The target is vitamin K epoxide reductase from an unclassified Synechococcus.

Target sequence: MNRFTALVVGLGTLFLIGNAEVLGQPSSNSASSSLRLAQHLKAIGVRFYGAWTCPACKRQLHLFGLNDIDAIPYIECNKPEQYPDQAKLCRNADLRVYPTWELSDGSRLEGVQSLATLRRWSGLN

Starting binder sequence: DEEAEEEVFDAVYRYRFIGAPPDEDPEDDPDYREALRVIREAFEQGRLSRAAYEEALEILRRRRA

The two are predicted to dock like this:
């Protein structure tokens, strides 16, 4: 059926109004894939339990990179004087190791994780 | 370049995560001065792109402001 109003066809008006831009693919244009992952983790309520004295925690952050640090849902476990509420979260979590990633449902990954593992674990495809 | 990027990351990480909260002029914080030196030297040696240099400086300044 010609839902196209037909014959203005020569003008292309039909799909200019449309969501031709909806065909625009969600490419990895502006944000790096690691930044999108960090933002996703924060948005779904993930916590990253870390400590400033922990070399593995630094390695984990380094996998994301310097530009992603602010997006990571980082909780500091070893500055109780500066961040007592964060230290309390860590004590209540009964952590076994740093770093630990925790989803809002309580599931956890322990140790340094590849970004691919974090994507799969958090449901970011 | 990869070594330079790691040195820059470590220096910024130390200032951002190890140093005390900002309550003084950054110029008086030895970790801030070291991070600035590392960033500048890596750039002057051609081991850091201008884009990476500017991003590192922006991150460094934003954390303590």
């Amino acid at each position: 059926m010609n839902r196209f109003t037909a014959l203005v066809v020569g003008l292309g008006t039909l799909f200019l109004i449309g969501n031709a831009e909806v065909l625009g693919q969600p490419s990895s244009n502006s944000a790096s894939s690691s930044l999108r992952l960090a933002q996703h983790l924060k948005a779904i309520g993930v916590r990253f339990y870390g400590a400033w004295t922990c070399p593995a925690c630094k390695r984990q952050l380094h996998l994301f990179g310097l530009n992603d640090i602010d997006a990571i849902p980082y909780i500091e476990c070893n500055k109780p004087e500066q961040y007592p509420d964060q230290a309390k979260l860590c004590r209540n979590a009964d952590l076994r190791v740093y770093p630990t990633w925790e989803l809002s449902d309580g599931s956890r990954l322990e140790g340094v994780q590849s970004l691919a593992t974090l994507r799969r674990w958090s449901g970011l495809n | 370049d990869e070594e330079a990027e790691e040195e820059v990351f470590d220096a910024v990480y130390r200032y951002r995560f190890i140093g005390a909260p900002p309550d003084e002029d950054p110029e008086d914080d030895p970790d801030y001065r070291e991070a600035l030196r590392v960033i500048r030297e890596a750039f002057e040696q051609g081991r850091l792109s201008r884009a990476a240099y500017e991003e590192a400086l922006e991150i460094l300044r934003r954390r303590r402001a």

All structures and effects on binding described here are computational predictions rather than measurements.

The first candidate changes the binder's Phe17 to Leu and Arg63 to Ala, and is a predicted regression from the parent sequence. Phe17, in helix 1, lies against the target's Leu61, Ile69 and Tyr74, and its backbone hydrogen-bonds to target Lys79, while Arg63, in a loop, makes no lasting contact. The variant cannot be placed reliably. Leucine may fill the site less well, although the mutations are not tested separately.

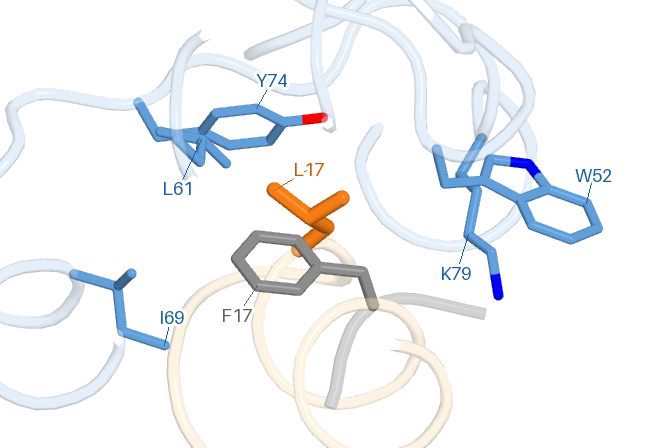
Phe17 to Leu near target Leu61, Ile69 and Tyr74, with the old side chain gray, the new one orange and target residues blue. Throughout, dashed lines are the polar contacts of just the one model drawn; the description keeps to bonds found in a majority of the models.

Under Asp10 to Met and Glu55 to Arg, predicted binding is worse. In the parent sequence, Asp10 in helix 1 forms a salt bridge with target Lys58, and Glu55 in helix 3 hydrogen-bonds to target Asn67. Methionine cannot pair with a charge and arginine reverses one, either of which might explain why no dependable binding mode emerges.

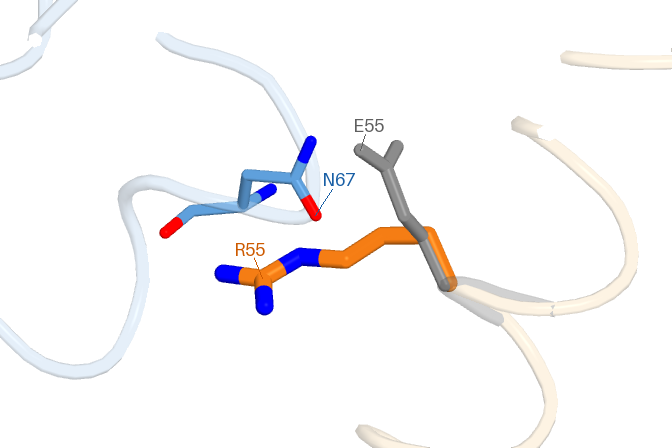
Glu55 to Arg beside target Asn67, overlaid on the earlier design's pose.

Were the binder to take on Tyr13 to Met and Ile59 to Val, the predicted result would be a large improvement in binding. Tyr13 in helix 1 touches target Lys58 and Leu61, whereas methionine keeps only Leu61. In helix 3, Ile59 touches target Leu66 and Asn67, and valine keeps only Leu66. The binder shifts: its Asp10 trades the Lys58 salt bridge for a hydrogen bond to target His62, and its Arg16 and Ile18 reach target Ile69 and Glu76, respectively, while Phe17 loses its backbone bond. The smaller side chains may let the helices seat better, and both enter the parent sequence.

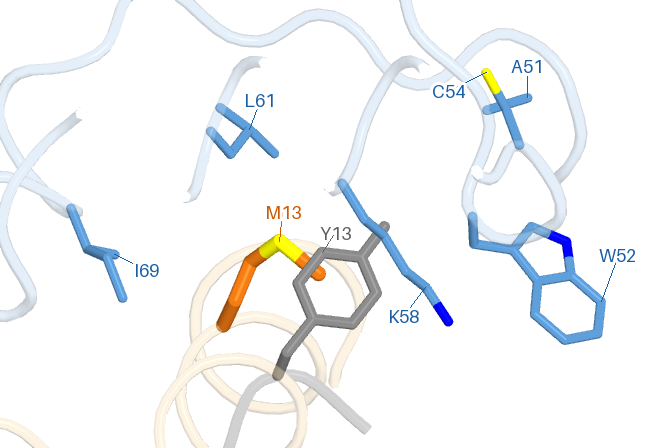
Tyr13 to Met near target Trp52, Lys58, Leu61 and Ile69.

The next candidate carries Gly19 to Phe and Glu58 to Tyr, and is predicted to be much the weaker binder. Gly19, in the loop after helix 1, makes a backbone hydrogen bond to target Tyr83, while the binder's Glu58 in helix 3 only grazes target Asn67. The variant's position is uncertain. Glycine permits backbone conformations that phenylalanine disfavors, so the loop may be disturbed, though the tyrosine could also contribute.

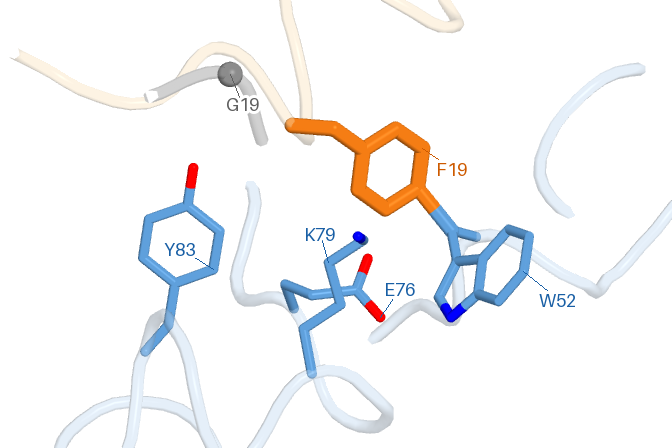
Gly19 to Phe near target Trp52, Glu76, Lys79 and Tyr83.

Once Phe17 to Arg and Glu55 to Leu are introduced, the design becomes a far tighter binder in the prediction. Arginine gives up phenylalanine's contact with target Leu61 but still lies along target Ile69 and Tyr74, and adds hydrogen bonds to the backbone of Ile69, Ile72 and Tyr74. Its aliphatic stem and hydrogen-donating tip appear well matched to a hydrophobic site edged by carbonyls. Glu55 had only brushed target Asn67, whereas leucine rests on target Leu66. The binder's Val8 also reaches Leu66 and its Met13 meets Ile69 and Tyr74, although its Arg62 loses a salt bridge to target Asp70. The credit cannot be divided, and both mutations are carried forward.

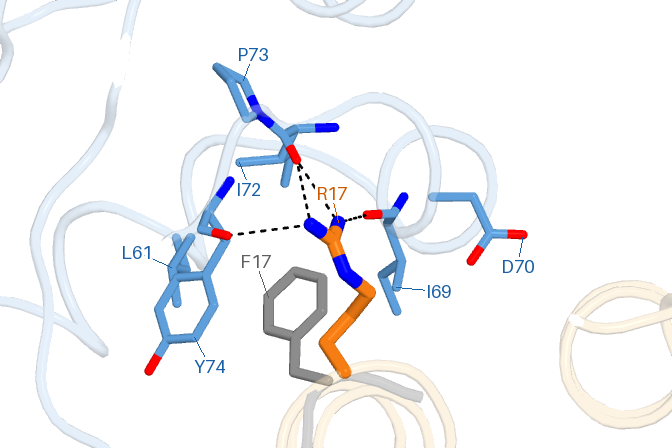
Phe17 to Arg near target Ile69, Ile72 and Tyr74.

With Ile18 to Val and Leu55 to Glu, the modelled complex weakens greatly. Ile18, at the end of helix 1, contacts target Trp52, Tyr74 and Lys79, and Leu55 covers target Leu66. No reliable arrangement is found for the variant. Valine shortens one hydrophobic contact and glutamate puts charge at the other, but earlier parent sequences bear Glu55, so it need not be the sole cause.

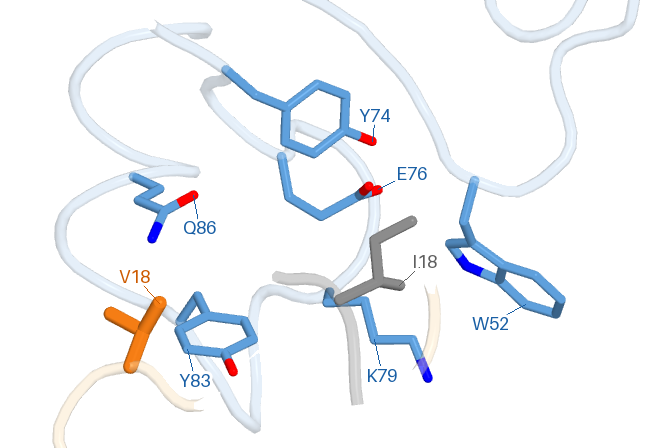
Ile18 to Val near target Trp52, Tyr74 and Lys79, overlaid on the earlier design's pose.

The candidate with Glu6 to Arg and Ala56 to Leu is a large predicted regression. Position 6, in helix 1, touches target His62 before and after. Ala56 in helix 3 skims target Leu66, and leucine only skims Leu66 and Ile69. The binder moves, making new backbone hydrogen bonds with target Lys79 and Tyr83 but losing three contacts: binder Val8 with target Leu66, binder Arg16 with target Asp70, and binder Arg17 with the Ile69 backbone. Added bulk at position 56 may displace the helices.

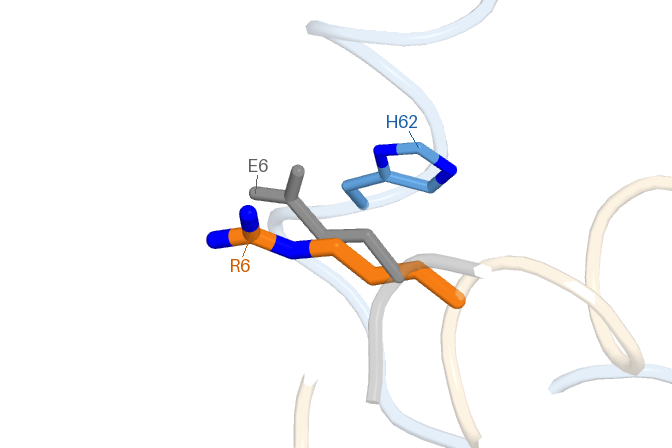
Glu6 to Arg beside target His62.

Under Glu6 to Gln and Asp10 to Glu, computed binding is far worse. Both positions still touch target His62, but the longer glutamate lacks the hydrogen bond that Asp10 makes to it. Binder Val8 also leaves target Leu66. Aspartate's shorter reach may suit the histidine, though the charge removed at position 6 could matter too.

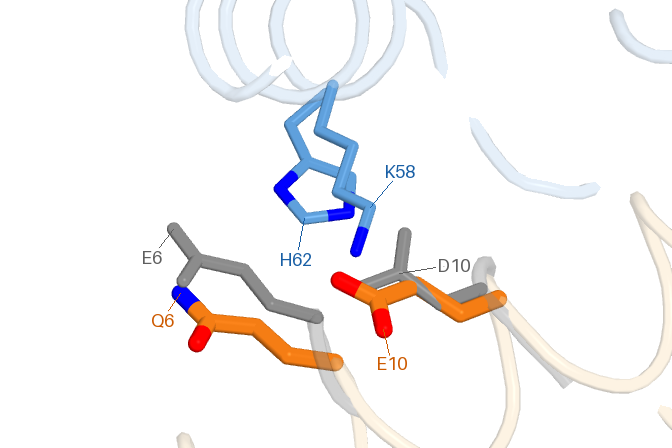
Asp10 to Glu and Glu6 to Gln near target Lys58 and His62.

Were the binder to adopt Phe9 to Tyr and Arg16 to Ile, a large loss of binding would be expected. Both sit in helix 1, where Phe9 nestles among target Leu61, His62, Gly65, Leu66 and Ile69, and Arg16 forms the salt bridge to target Asp70. The prediction settles on no clear complex. A hydroxyl may be hard to accommodate in that largely nonpolar site, and isoleucine cannot pair with aspartate.

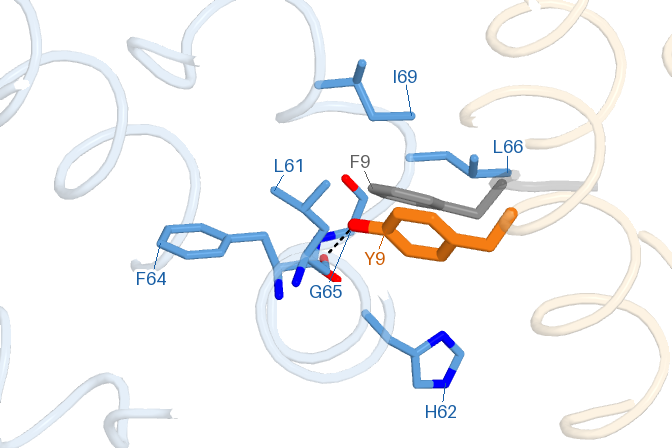
Phe9 to Tyr among target Leu61, His62, Gly65, Leu66 and Ile69.

The variant built with Glu6 to Asp and Ile18 to Gly is, by prediction, a much weaker binder. Asp6 exchanges contact with target His62 for a salt bridge to target Lys58. Gly18 gives up isoleucine's packing against target Trp52, Tyr74 and Lys79, and scarcely reaches Tyr83. The binder's Arg62 regains its bridge to target Asp70, but its Asp10 loses the His62 hydrogen bond. New salt bridges seem unable to make up for these losses.

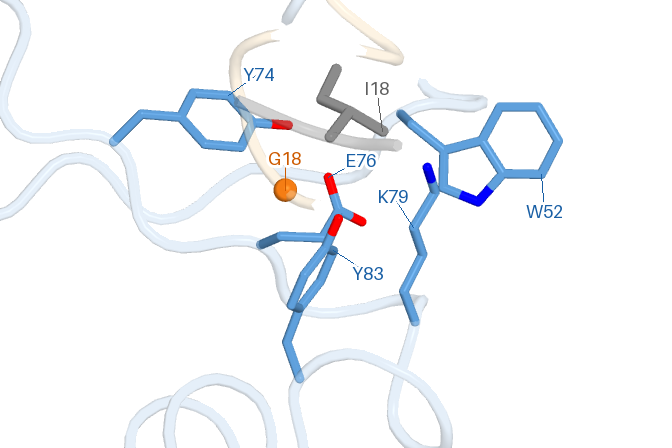
Ile18 to Gly near target Trp52, Tyr74, Lys79 and Tyr83.

Once Arg14 to Tyr and Ala56 to Ile are introduced, predicted binding becomes far weaker. Arg14 in helix 1 lies against target Trp52, close to the like charge of target Lys79. Tyrosine removes that repulsion, yet the variant has no well-defined placement. Arginine's contact with the tryptophan may be worth more than the repulsion costs, or isoleucine may crowd the spot where Ala56 approaches target Leu66.

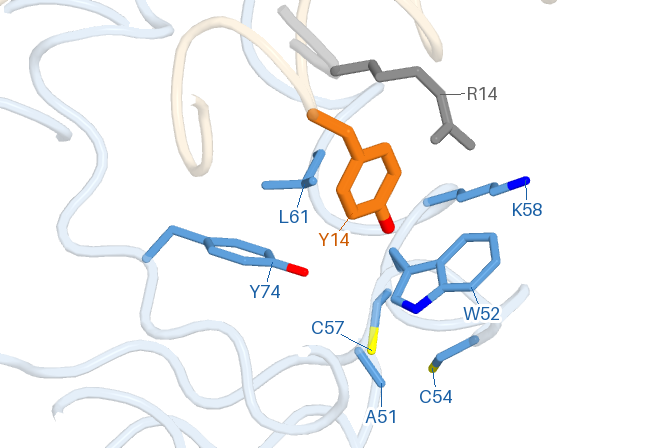
Arg14 to Tyr near target Trp52, Lys58, Leu61 and Tyr74.

Owing to Asp10 to Glu and Arg16 to Ile, the computed complex weakens sharply. The pair alters the residues that bond to target His62 and Asp70, and the variant is not docked with confidence. Each mutation has already appeared in an unfavorable pair, which suggests, without proving, that these polar contacts matter.

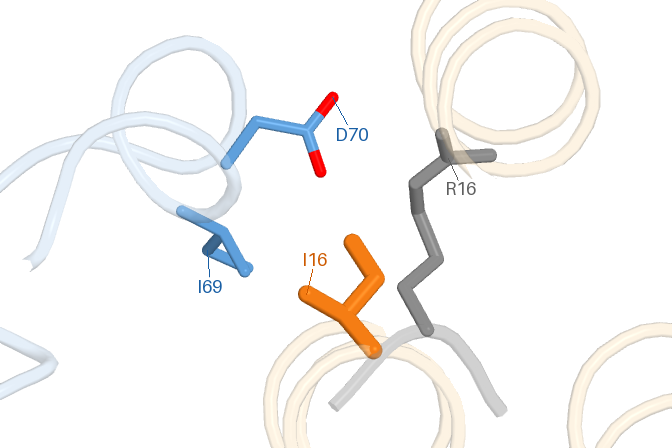
Arg16 to Ile near target Ile69 and Asp70.

Combining Arg14 to Asn with Ala52 to Val gives a large predicted regression. Asn14 loses arginine's contact with target Trp52 and makes a backbone hydrogen bond to target Lys79. The binder's position 52, in helix 3, is marginal to target Leu66 with either side chain. The binder slides, and its Asp31 pairs with Lys79, but its Val8, Arg16 and Arg17 lose the same contacts as with Glu6 to Arg and Ala56 to Leu. Gains around Lys79 again appear a poor exchange.

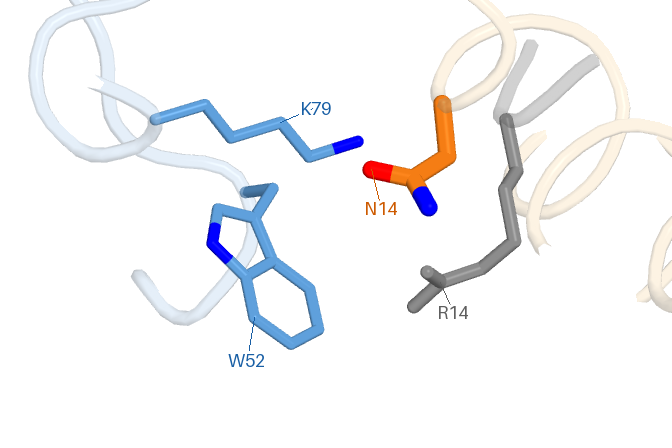
Arg14 to Asn near target Trp52 and Lys79.

Under Asp10 to Glu and Arg62 to Leu, modelled binding is much worse. Arg62, in the loop after helix 3, hydrogen-bonds to target Asn67, which a leucine side chain cannot do, and glutamate may again miss the bond to target His62. With no trustworthy structure for the variant, both explanations remain tentative.

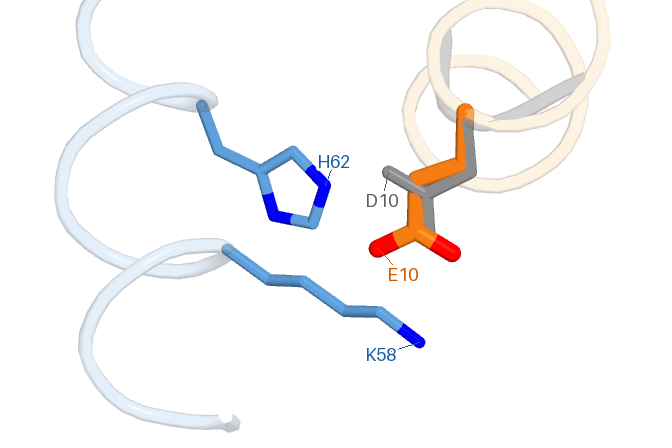
Asp10 to Glu near target Lys58 and His62, overlaid on the earlier design's pose.

Were the binder to take on Glu6 to Gln and Arg17 to Glu, the prediction would be a severe loss of binding. Glu6 borders target His62, while Arg17 bonds to the backbone of target Ile69, Ile72 and Tyr74. The variant finds no convincing pose. Glutamate cannot donate those hydrogen bonds and brings negative charge near target Asp70, making it the likelier cause.

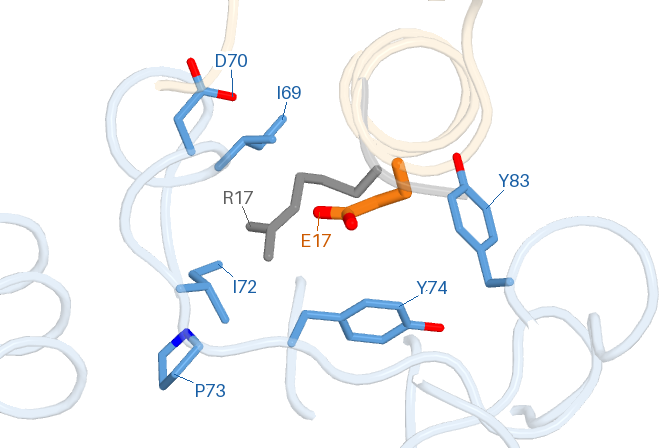
Arg17 to Glu near target Ile69, Asp70, Ile72 and Tyr74, overlaid on the earlier design's pose.

A candidate bearing Arg14 to Met and Ala56 to Leu is predicted to bind far more weakly. Methionine keeps a long side chain where Arg14 meets target Trp52 but lacks its charge, and leucine adds bulk beside target Leu66. The binding mode is unresolved, so the contacts cannot show which mutation is responsible.

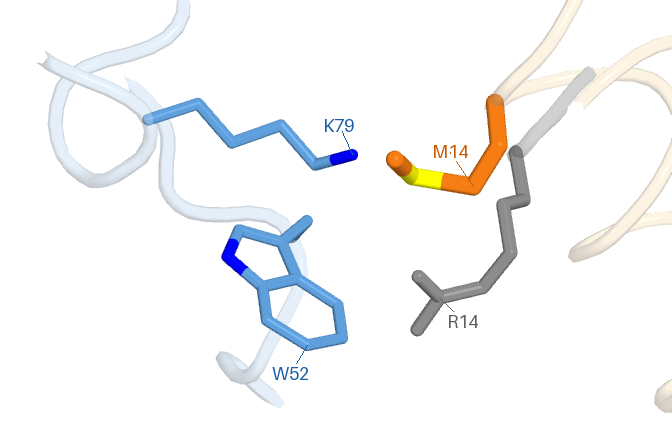
Arg14 to Met near target Trp52 and Lys79.

The best design overall carries Tyr13 to Met, Phe17 to Arg, Glu55 to Leu and Ile59 to Val. Its interface is modelled with confidence, and it is predicted to bind far better than the starting design.

Final binder sequence: DEEAEEEVFDAVMRYRRIGAPPDEDPEDDPDYREALRVIREAFEQGRLSRAAYELALEVLRRRRA

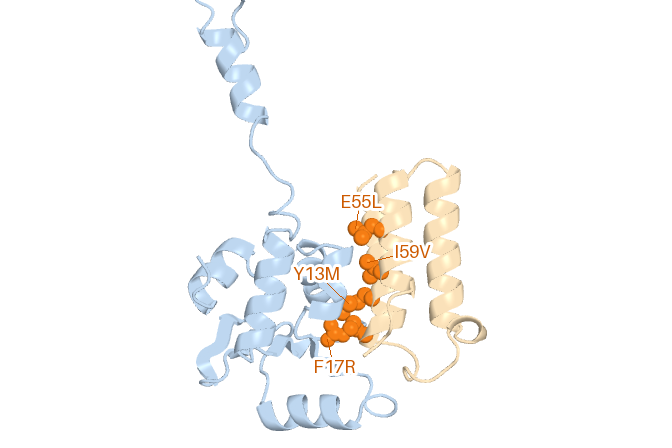
The final complex, with the target pale blue, the binder pale orange and the side chains that differ from the start as orange spheres.

For this target, the predictions favor hydrophobic coverage of its Leu61, Leu66 and Ile69, centered on the binder's Phe9 and supported by aliphatic side chains at positions 8, 12, 13, 55 and 59. The binder's Ile18 and Arg14 extend that coverage to target Trp52. Around it, the favored polar groups are an arginine at 17 for the target backbone at Ile69, Ile72 and Tyr74, a short aspartate at 10 for target His62, and arginines at 16 and 62 for target Asp70 and Asn67. A glycine at 19 appears to suit the backbone bond to target Tyr83.

Because mutations come in pairs, the individual cautions are inferences. The predictions argue against shrinking binder position 18, enlarging 19, 52 or 56, adding a hydroxyl at 9, lengthening the acid at 10, replacing Glu6, or removing the positive charge at 14, 16, 17 or 62. They also disfavor shifts that gain contacts around target Lys79 at the expense of those with Leu66, Ile69 and Asp70.